# Side-chain changes in a minibinder for a SWIM-type domain-containing protein

The target is a SWIM-type domain-containing protein from Actinomycetes, or possibly one domain of it: MADDDFGYTTWGRDWVRLAQPLRVTRPDPRLPRARALAKGGKVEVTIGAGKIRGTVEHGRTTPEVSIEVTPLSGPALSLIGTQARTVLTDEMYRACTELGHPPVPKLTRVDCTCPDNSGRCIHVLAVFYDMAQRIDDDPRLALDVLTPSDGTDQSETIPQRWTAFDALDPAEYFTVR

The starting binder has 77 residues: GKEEKERFRRLIRRLAIEHFRMLKRLHKQGKVSDKDFNELVDLFEDFMDMLKMPNATMEEMLEFLVVFYMTIMYAAQ

Folding the sequences together gives this model.
Amino acid sequence: MADDDFGYTTWGRDWVRLAQPLRVTRPDPRLPRARALAKGGKVEVTIGAGKIRGTVEHGRTTPEVSIEVTPLSGPALSLIGTQARTVLTDEMYRACTELGHPPVPKLTRVDCTCPDNSGRCIHVLAVFYDMAQRIDDDPRLALDVLTPSDGTDQSETIPQRWTAFDALDPAEYFTVR
Amino acid sequence: GKEEKERFRRLIRRLAIEHFRMLKRLHKQGKVSDKDFNELVDLFEDFMDMLKMPNATMEEMLEFLVVFYMTIMYAAQ
Repeated sequence: MADDDFGYTTWGRDWVRLAQPLRVTRPDPRLPRARALAKGGKVEVTIGAGKIRGTVEHGRTTPEVSIEVTPLSGPALSLIGTQARTVLTDEMYRACTELGHPPVPKLTRVDCTCPDNSGRCIHVLAVFYDMAQRIDDDPRLALDVLTPSDGTDQSETIPQRWTAFDALDPAEYFTVR
Repeated sequence: GKEEKERFRRLIRRLAIEHFRMLKRLHKQGKVSDKDFNELVDLFEDFMDMLKMPNATMEEMLEFLVVFYMTIMYAAQ
């Protein structure tokens, strides 16, 4: 069953994988509930500095979700560095992976104020699906989560980062226009 | 198109209600615990909420129906 509205981009797909591990062999009622919440506009998030804070309207309650992720490695940050501020491409994702530093979100903390608070309640899953949607629309949001805080101050002092990947124009390689 | 999707929505809603009646029967027979029944009622309510969404796809509607049925069967002894 394809997730047509979630994770159709390379960068967004990893967030669907947080909600739907490939090993699940039994139908999980949390998944369609979480997807419905995300598609229904019930999820709001604030993203930055390796953290996501979200609220999820569900019934008469609005639980708060907090998610923390491991920042990208130094090599991955360097490879993506100067170009990612304007366009983030599938080639950059693949390059990080080939370098041995796949830019996959790795959770370090997951909390929800709901009574379940299992780290995989429908509210946490809904935030994963909402992030997948947002990143599908704008992959740069993946970096907002995966990079350290407002370290963008260094962008003025690093005008030229050379890698083999700087020769590629990310926008020129997408066949979908 | 739109007409086909709305006929499908009506069918899925009817089947969901039939599954909910089955759930109530199983609960009355003692095959589904009070705790599981209450959780399945919550699931049914979310299902009905999803079915009201204009942007729900036919694939999503079918998935939810299957998940609802299978969750009932898993809960029933």

The site centers on a helical stretch of the target that includes Pro29, Pro32, Arg33, Arg35, Ala36, Lys39 and Gly40, with loop residues such as Arg26, Pro27 and His58 around it. The binder faces it with helices 2 and 3 and the loop between them.

All structures and binding outcomes here are computed, and none is measured. Each variant changes the best binder so far, called the reference, and is compared with it.

1. How does the starting binder respond to L43N in helix 2 with F64S in helix 3?

Result: The variant is a poorer predicted binder. In the reference, Leu43 rests on the target's Pro29 and Arg33, and Phe64 on its Pro32 and Arg33. The variant cannot be placed reliably. Polar side chains probably cover the proline rings less well, though the two changes cannot be judged separately.

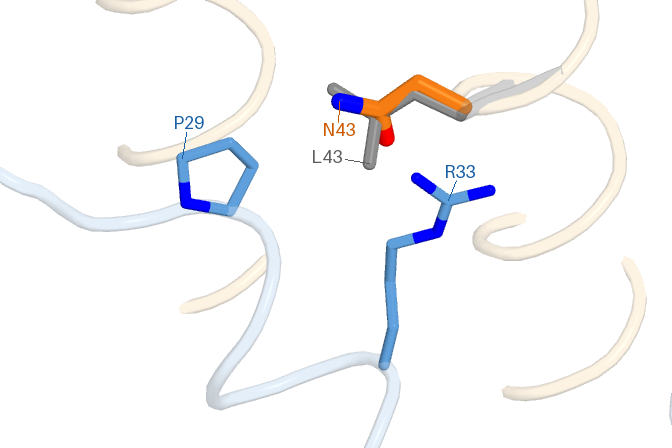
L43N overlaid on the reference pose, with the old side chain gray, the new one orange, and target Pro29 and Arg33 blue. Throughout, dashed lines are the polar contacts of just the one model drawn; a bond that most other predictions lack is treated as absent in the text.

2. What does F64Y do on its own?

Result: It gives a predicted loss, with no dependable pose. Tyrosine keeps the ring that meets the target's Pro32 and Arg33 but adds a hydroxyl, which may lack room or a hydrogen-bond partner.

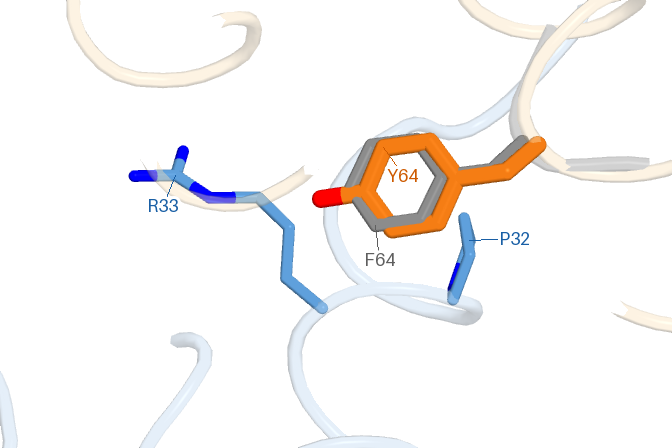
F64Y beside target Pro32 and Arg33.

3. What follows from E39D and L43I, both in helix 2?

Result: This is a better predicted binder and becomes the reference. Like leucine, the binder's Ile43 lies against the target's Pro29 and Arg33, while binder position 39 makes no lasting contact before or after. The contacts do not explain the gain.

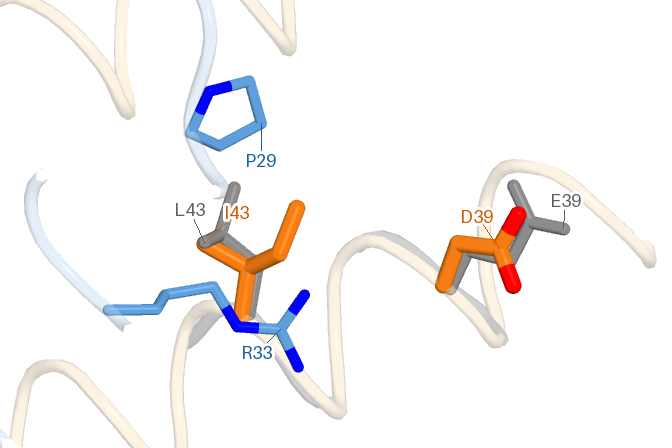
L43I and E39D, with target Pro29 and Arg33.

4. How does F64V compare with this reference?

Result: The predicted loss is large, and the pose is uncertain. Valine is nonpolar but short, so it probably cannot span the target's Pro32 and Arg33 as the phenyl ring does.

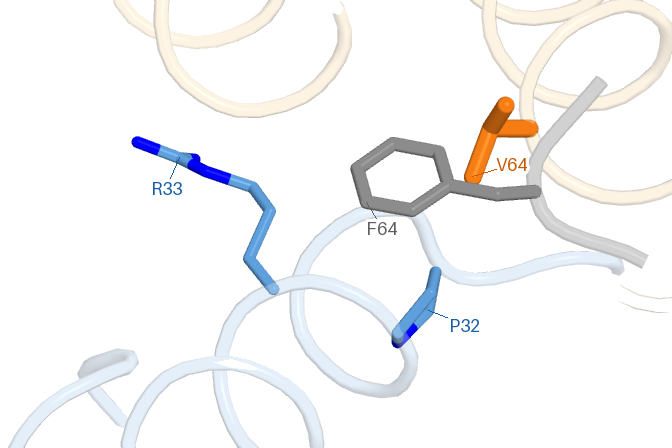
F64V near target Pro32 and Arg33.

5. What happens with D46Q in helix 2 and E60H in helix 3?

Result: The variant is a far poorer predicted binder, with no reliable placement. In the reference, Asp46 forms a salt bridge with target Arg33 and a hydrogen bond with target His58, and the binder's Glu60 pairs with target Lys39. Removing the carboxylates forfeits both salt bridges, but either change could be responsible.

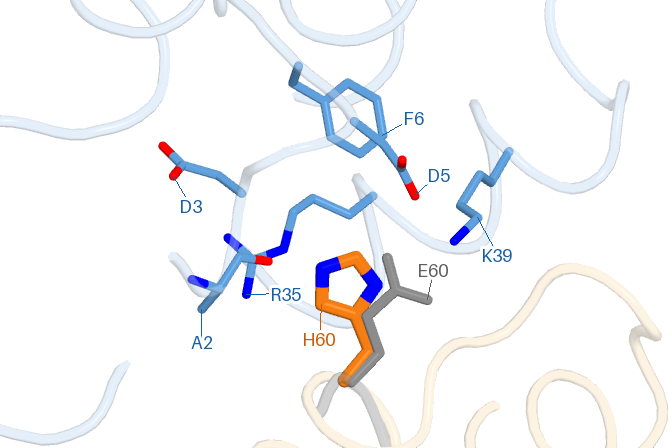
E60H overlaid on the reference pose, with target residues including Asp5, Arg35 and Lys39.

6. What is the effect of I43Y together with Y74R in helix 3?

Result: A large predicted gain makes this the reference. The binder's Tyr43 still meets the target's Pro29 and Arg33, now with a broad ring, and its Arg74 stays against target Arg26 despite their like charges. Elsewhere, binder Phe64 reaches target Ala36, and binder Asn55 loses its hydrogen bond to the backbone of target Lys39. This variant alone cannot assign the credit.

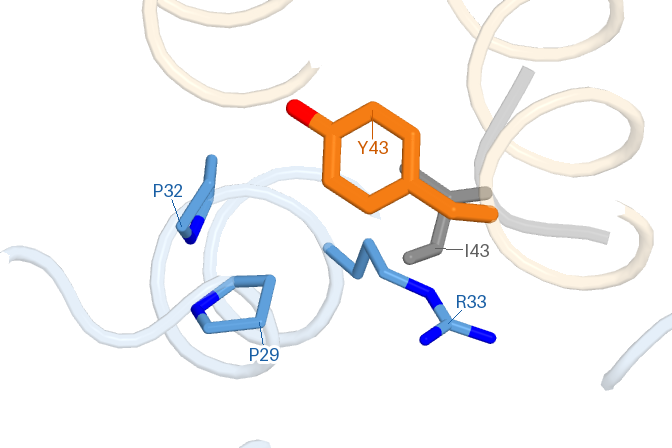
I43Y with target Pro29, Pro32 and Arg33.

7. How does D46L fare?

Result: It is a far poorer predicted binder and has no trustworthy pose. Leucine resembles aspartate in shape but can neither pair with target Arg33 nor hydrogen-bond to target His58, which suggests that those polar interactions matter.

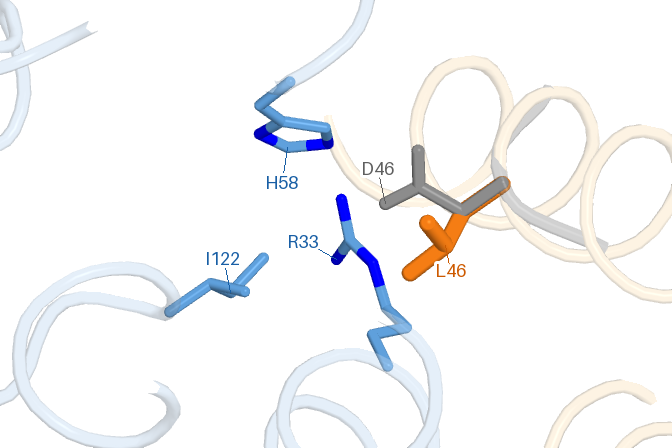
D46L overlaid on the reference pose, with target Arg33, His58 and Ile122.

8. What comes of combining Y43M and R74L?

Result: The pair brings a large predicted loss. The binder's Met43 still touches the target's Pro29 and Arg33, but its Leu74 gives up target Arg26 and its Phe64 leaves target Ala36. The missing ring, the lost contacts or both may be to blame.

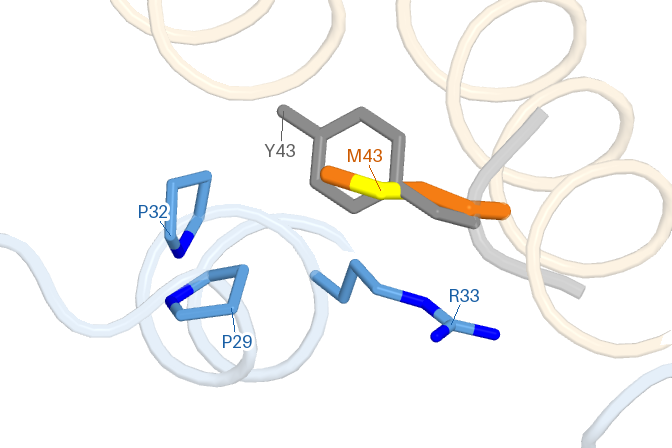
Y43M beside target Pro29, Pro32 and Arg33.

9. What does D46P do?

Result: The variant is a far poorer predicted binder, and its position on the target is unresolved. Proline cannot reproduce aspartate's bonds to the target's Arg33 and His58. Lacking a backbone amide hydrogen, it may also distort helix 2.

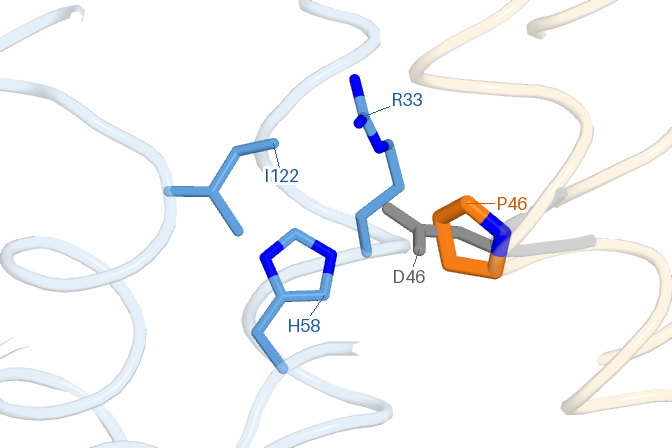
D46P overlaid on the reference pose, near target Arg33, His58 and Ile122.

10. How do D39G in helix 2 and V67T in helix 3 affect the design?

Result: There is a large predicted loss and no settled pose. In the reference, Asp39 only grazes target Arg33, while Val67 sits on target Pro29. Glycine could loosen the helix, and threonine would bring a hydroxyl to a nonpolar contact. Neither effect is isolated.

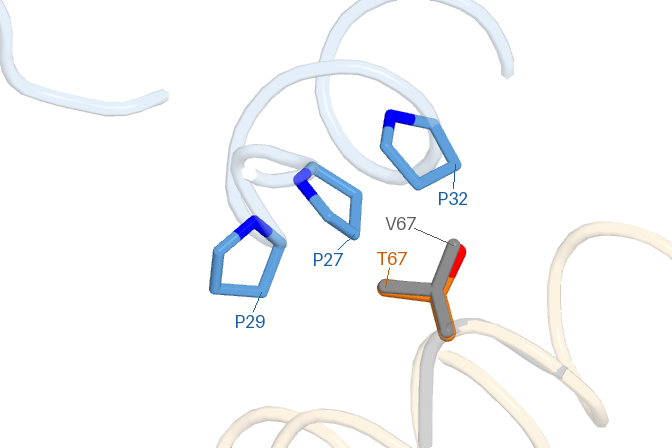
V67T overlaid on the reference pose, with target Pro27, Pro29 and Pro32.

11. What about M53F, in the binder's connecting loop?

Result: This is a far poorer predicted binder that cannot be positioned with confidence. The reference's Met53 lies against target Gly40. A flexible methionine may fit closely against that backbone where a rigid ring cannot.

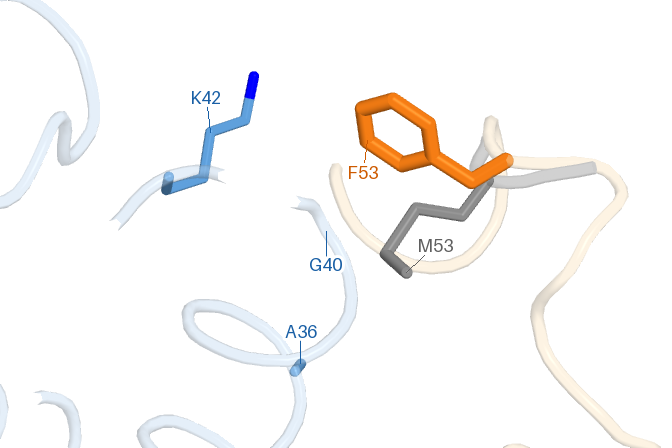
M53F overlaid on the reference pose, with target Ala36, Gly40 and Lys42.

12. Where does F64Q stand against the reference?

Result: It causes a large predicted loss and leaves the pose in doubt. The binder's Phe64 covers the target's Pro32, Arg33 and Ala36, and a polar amide is probably a poor match for their hydrocarbon surfaces.

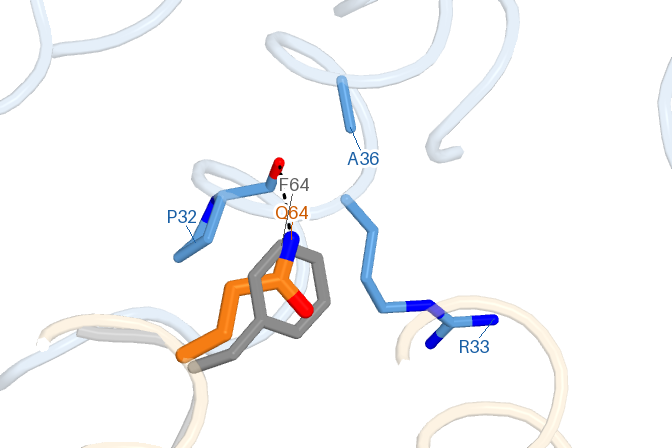
F64Q with target Pro32, Arg33 and Ala36.

13. What follows from E59D in helix 3?

Result: Predicted binding is about the same, and the reference stays. Either acid only brushes target Met1, so shortening the side chain while keeping its charge probably alters little.

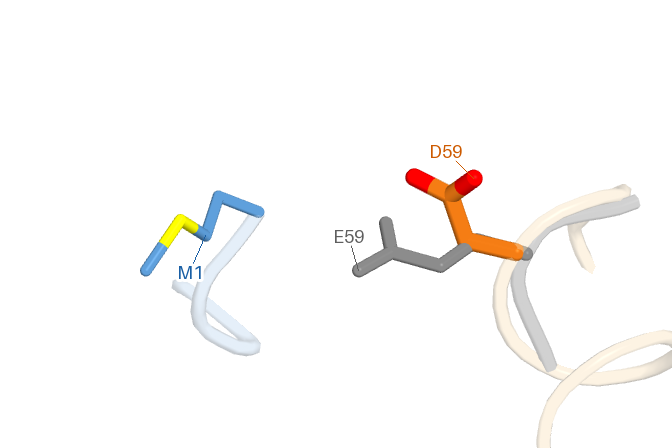
E59D near target Met1.

14. How does the design respond to Y43H?

Result: It becomes a far poorer predicted binder. The binder's His43 keeps target Arg33 but loses target Pro29, and its Phe64 no longer meets target Ala36. A smaller, more polar ring seems unable to do tyrosine's job.

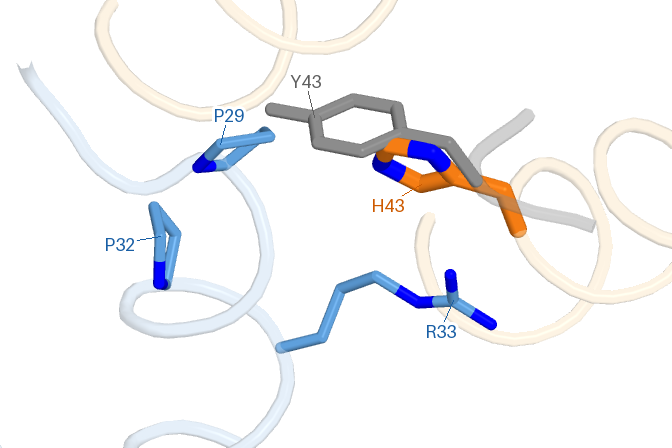
Y43H beside target Pro29, Pro32 and Arg33.

15. What happens when R74Y returns that position to its starting residue?

Result: The change gives a predicted gain and is carried forward. The binder's Tyr74 lies on the target's Arg26 and Pro27, and its Val67 also reaches that proline. Relief of repulsion between the arginines is a likely reason. This reference differs from variant 3 only by I43Y, which points to Tyr43 as the source of the gain in variant 6.

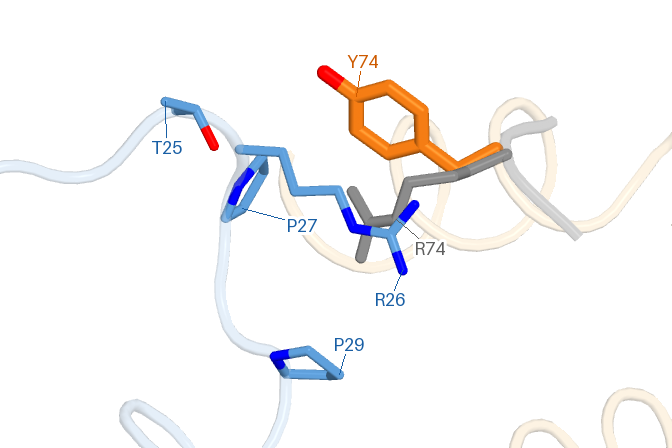
R74Y with target Thr25, Arg26, Pro27 and Pro29.

16. What is the effect of D39K with the loop change N55Q?

Result: The predicted loss is large. Both amides touch target Lys39, but the binder's Asn55 hydrogen-bonds to it through its own backbone, whereas Gln55 bonds to the lysine's backbone. Binder Thr71 loses contact with target Pro29. The binder's new Lys39 has no steady partner, though it adds positive charge facing a basic site. Either change could account for the loss.

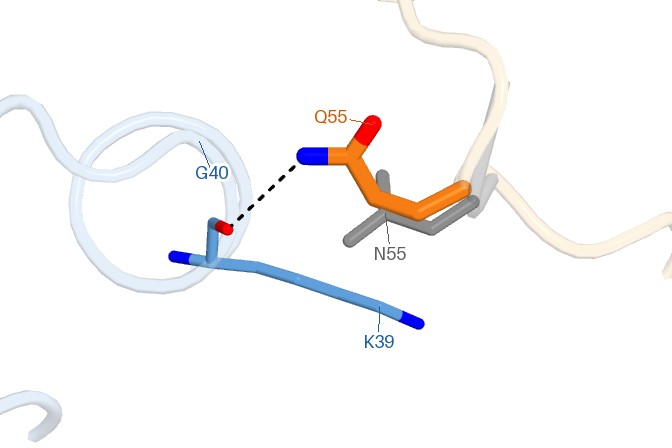
N55Q beside target Lys39 and Gly40.

17. How does E60L compare with the reference?

Result: It is a better predicted binder and becomes the reference. The binder's Glu60 pairs with target Lys39 but also sits near the negative target Asp5. Leucine instead settles on the target's Pro32 and Ala36. Nonpolar packing and less repulsion appear to outweigh the lost salt bridge. Binder Asn55 now bonds to the backbone of target Lys39 instead of through its own, while binder Val67 and Thr71 lose target Pro32 and Pro29, respectively.

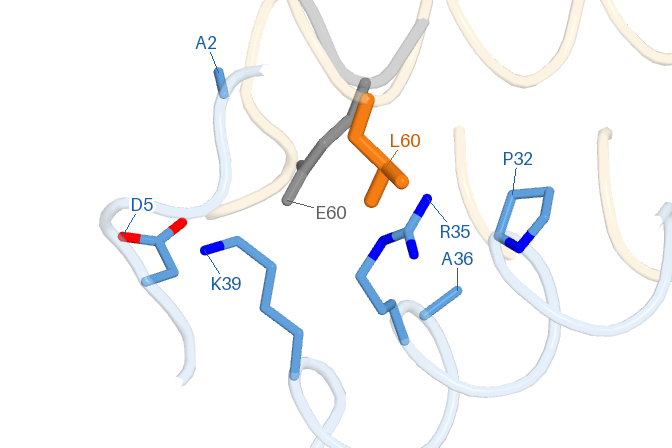
E60L with target residues including Asp5, Pro32, Ala36 and Lys39.

The best design overall is variant 17, a far better predicted binder than the start, with a confidently modelled interface. It carries E39D, L43Y and E60L: GKEEKERFRRLIRRLAIEHFRMLKRLHKQGKVSDKDFNDLVDYFEDFMDMLKMPNATMELMLEFLVVFYMTIMYAAQ

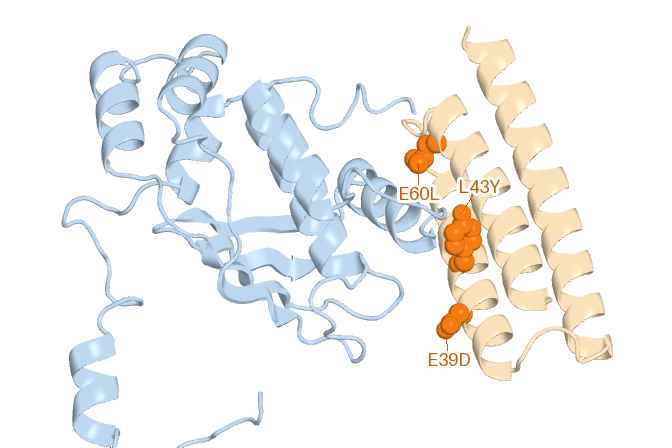
The final complex, with the target pale blue, the binder pale orange, and side chains that differ from the start as orange spheres.

Against this target, the predictions favor nonpolar cover for its Pro29, Pro32 and Ala36. On the binder, that means tyrosine at 43, phenylalanine at 64 and leucine at 60, with Met50, Val67 and Met70 extending the packing. They also favor binder Asp46 opposite the target's Arg33 and His58, flexible Met53 against target Gly40, and uncharged Tyr74 beside target Arg26. Binder Asn55 bonds to target Lys39 and binder Glu63 pairs with target Arg35, although neither is tested alone.

The predictions disfavor smaller or more polar residues at binder position 64, histidine at 43, leucine or proline at 46, phenylalanine at 53, and like charges facing each other across the interface. Nonpolar character alone is no guide: replacing an acid with leucine gives a predicted gain at 60, where it finds a nonpolar patch, and a large predicted loss at 46, where the target offers polar partners.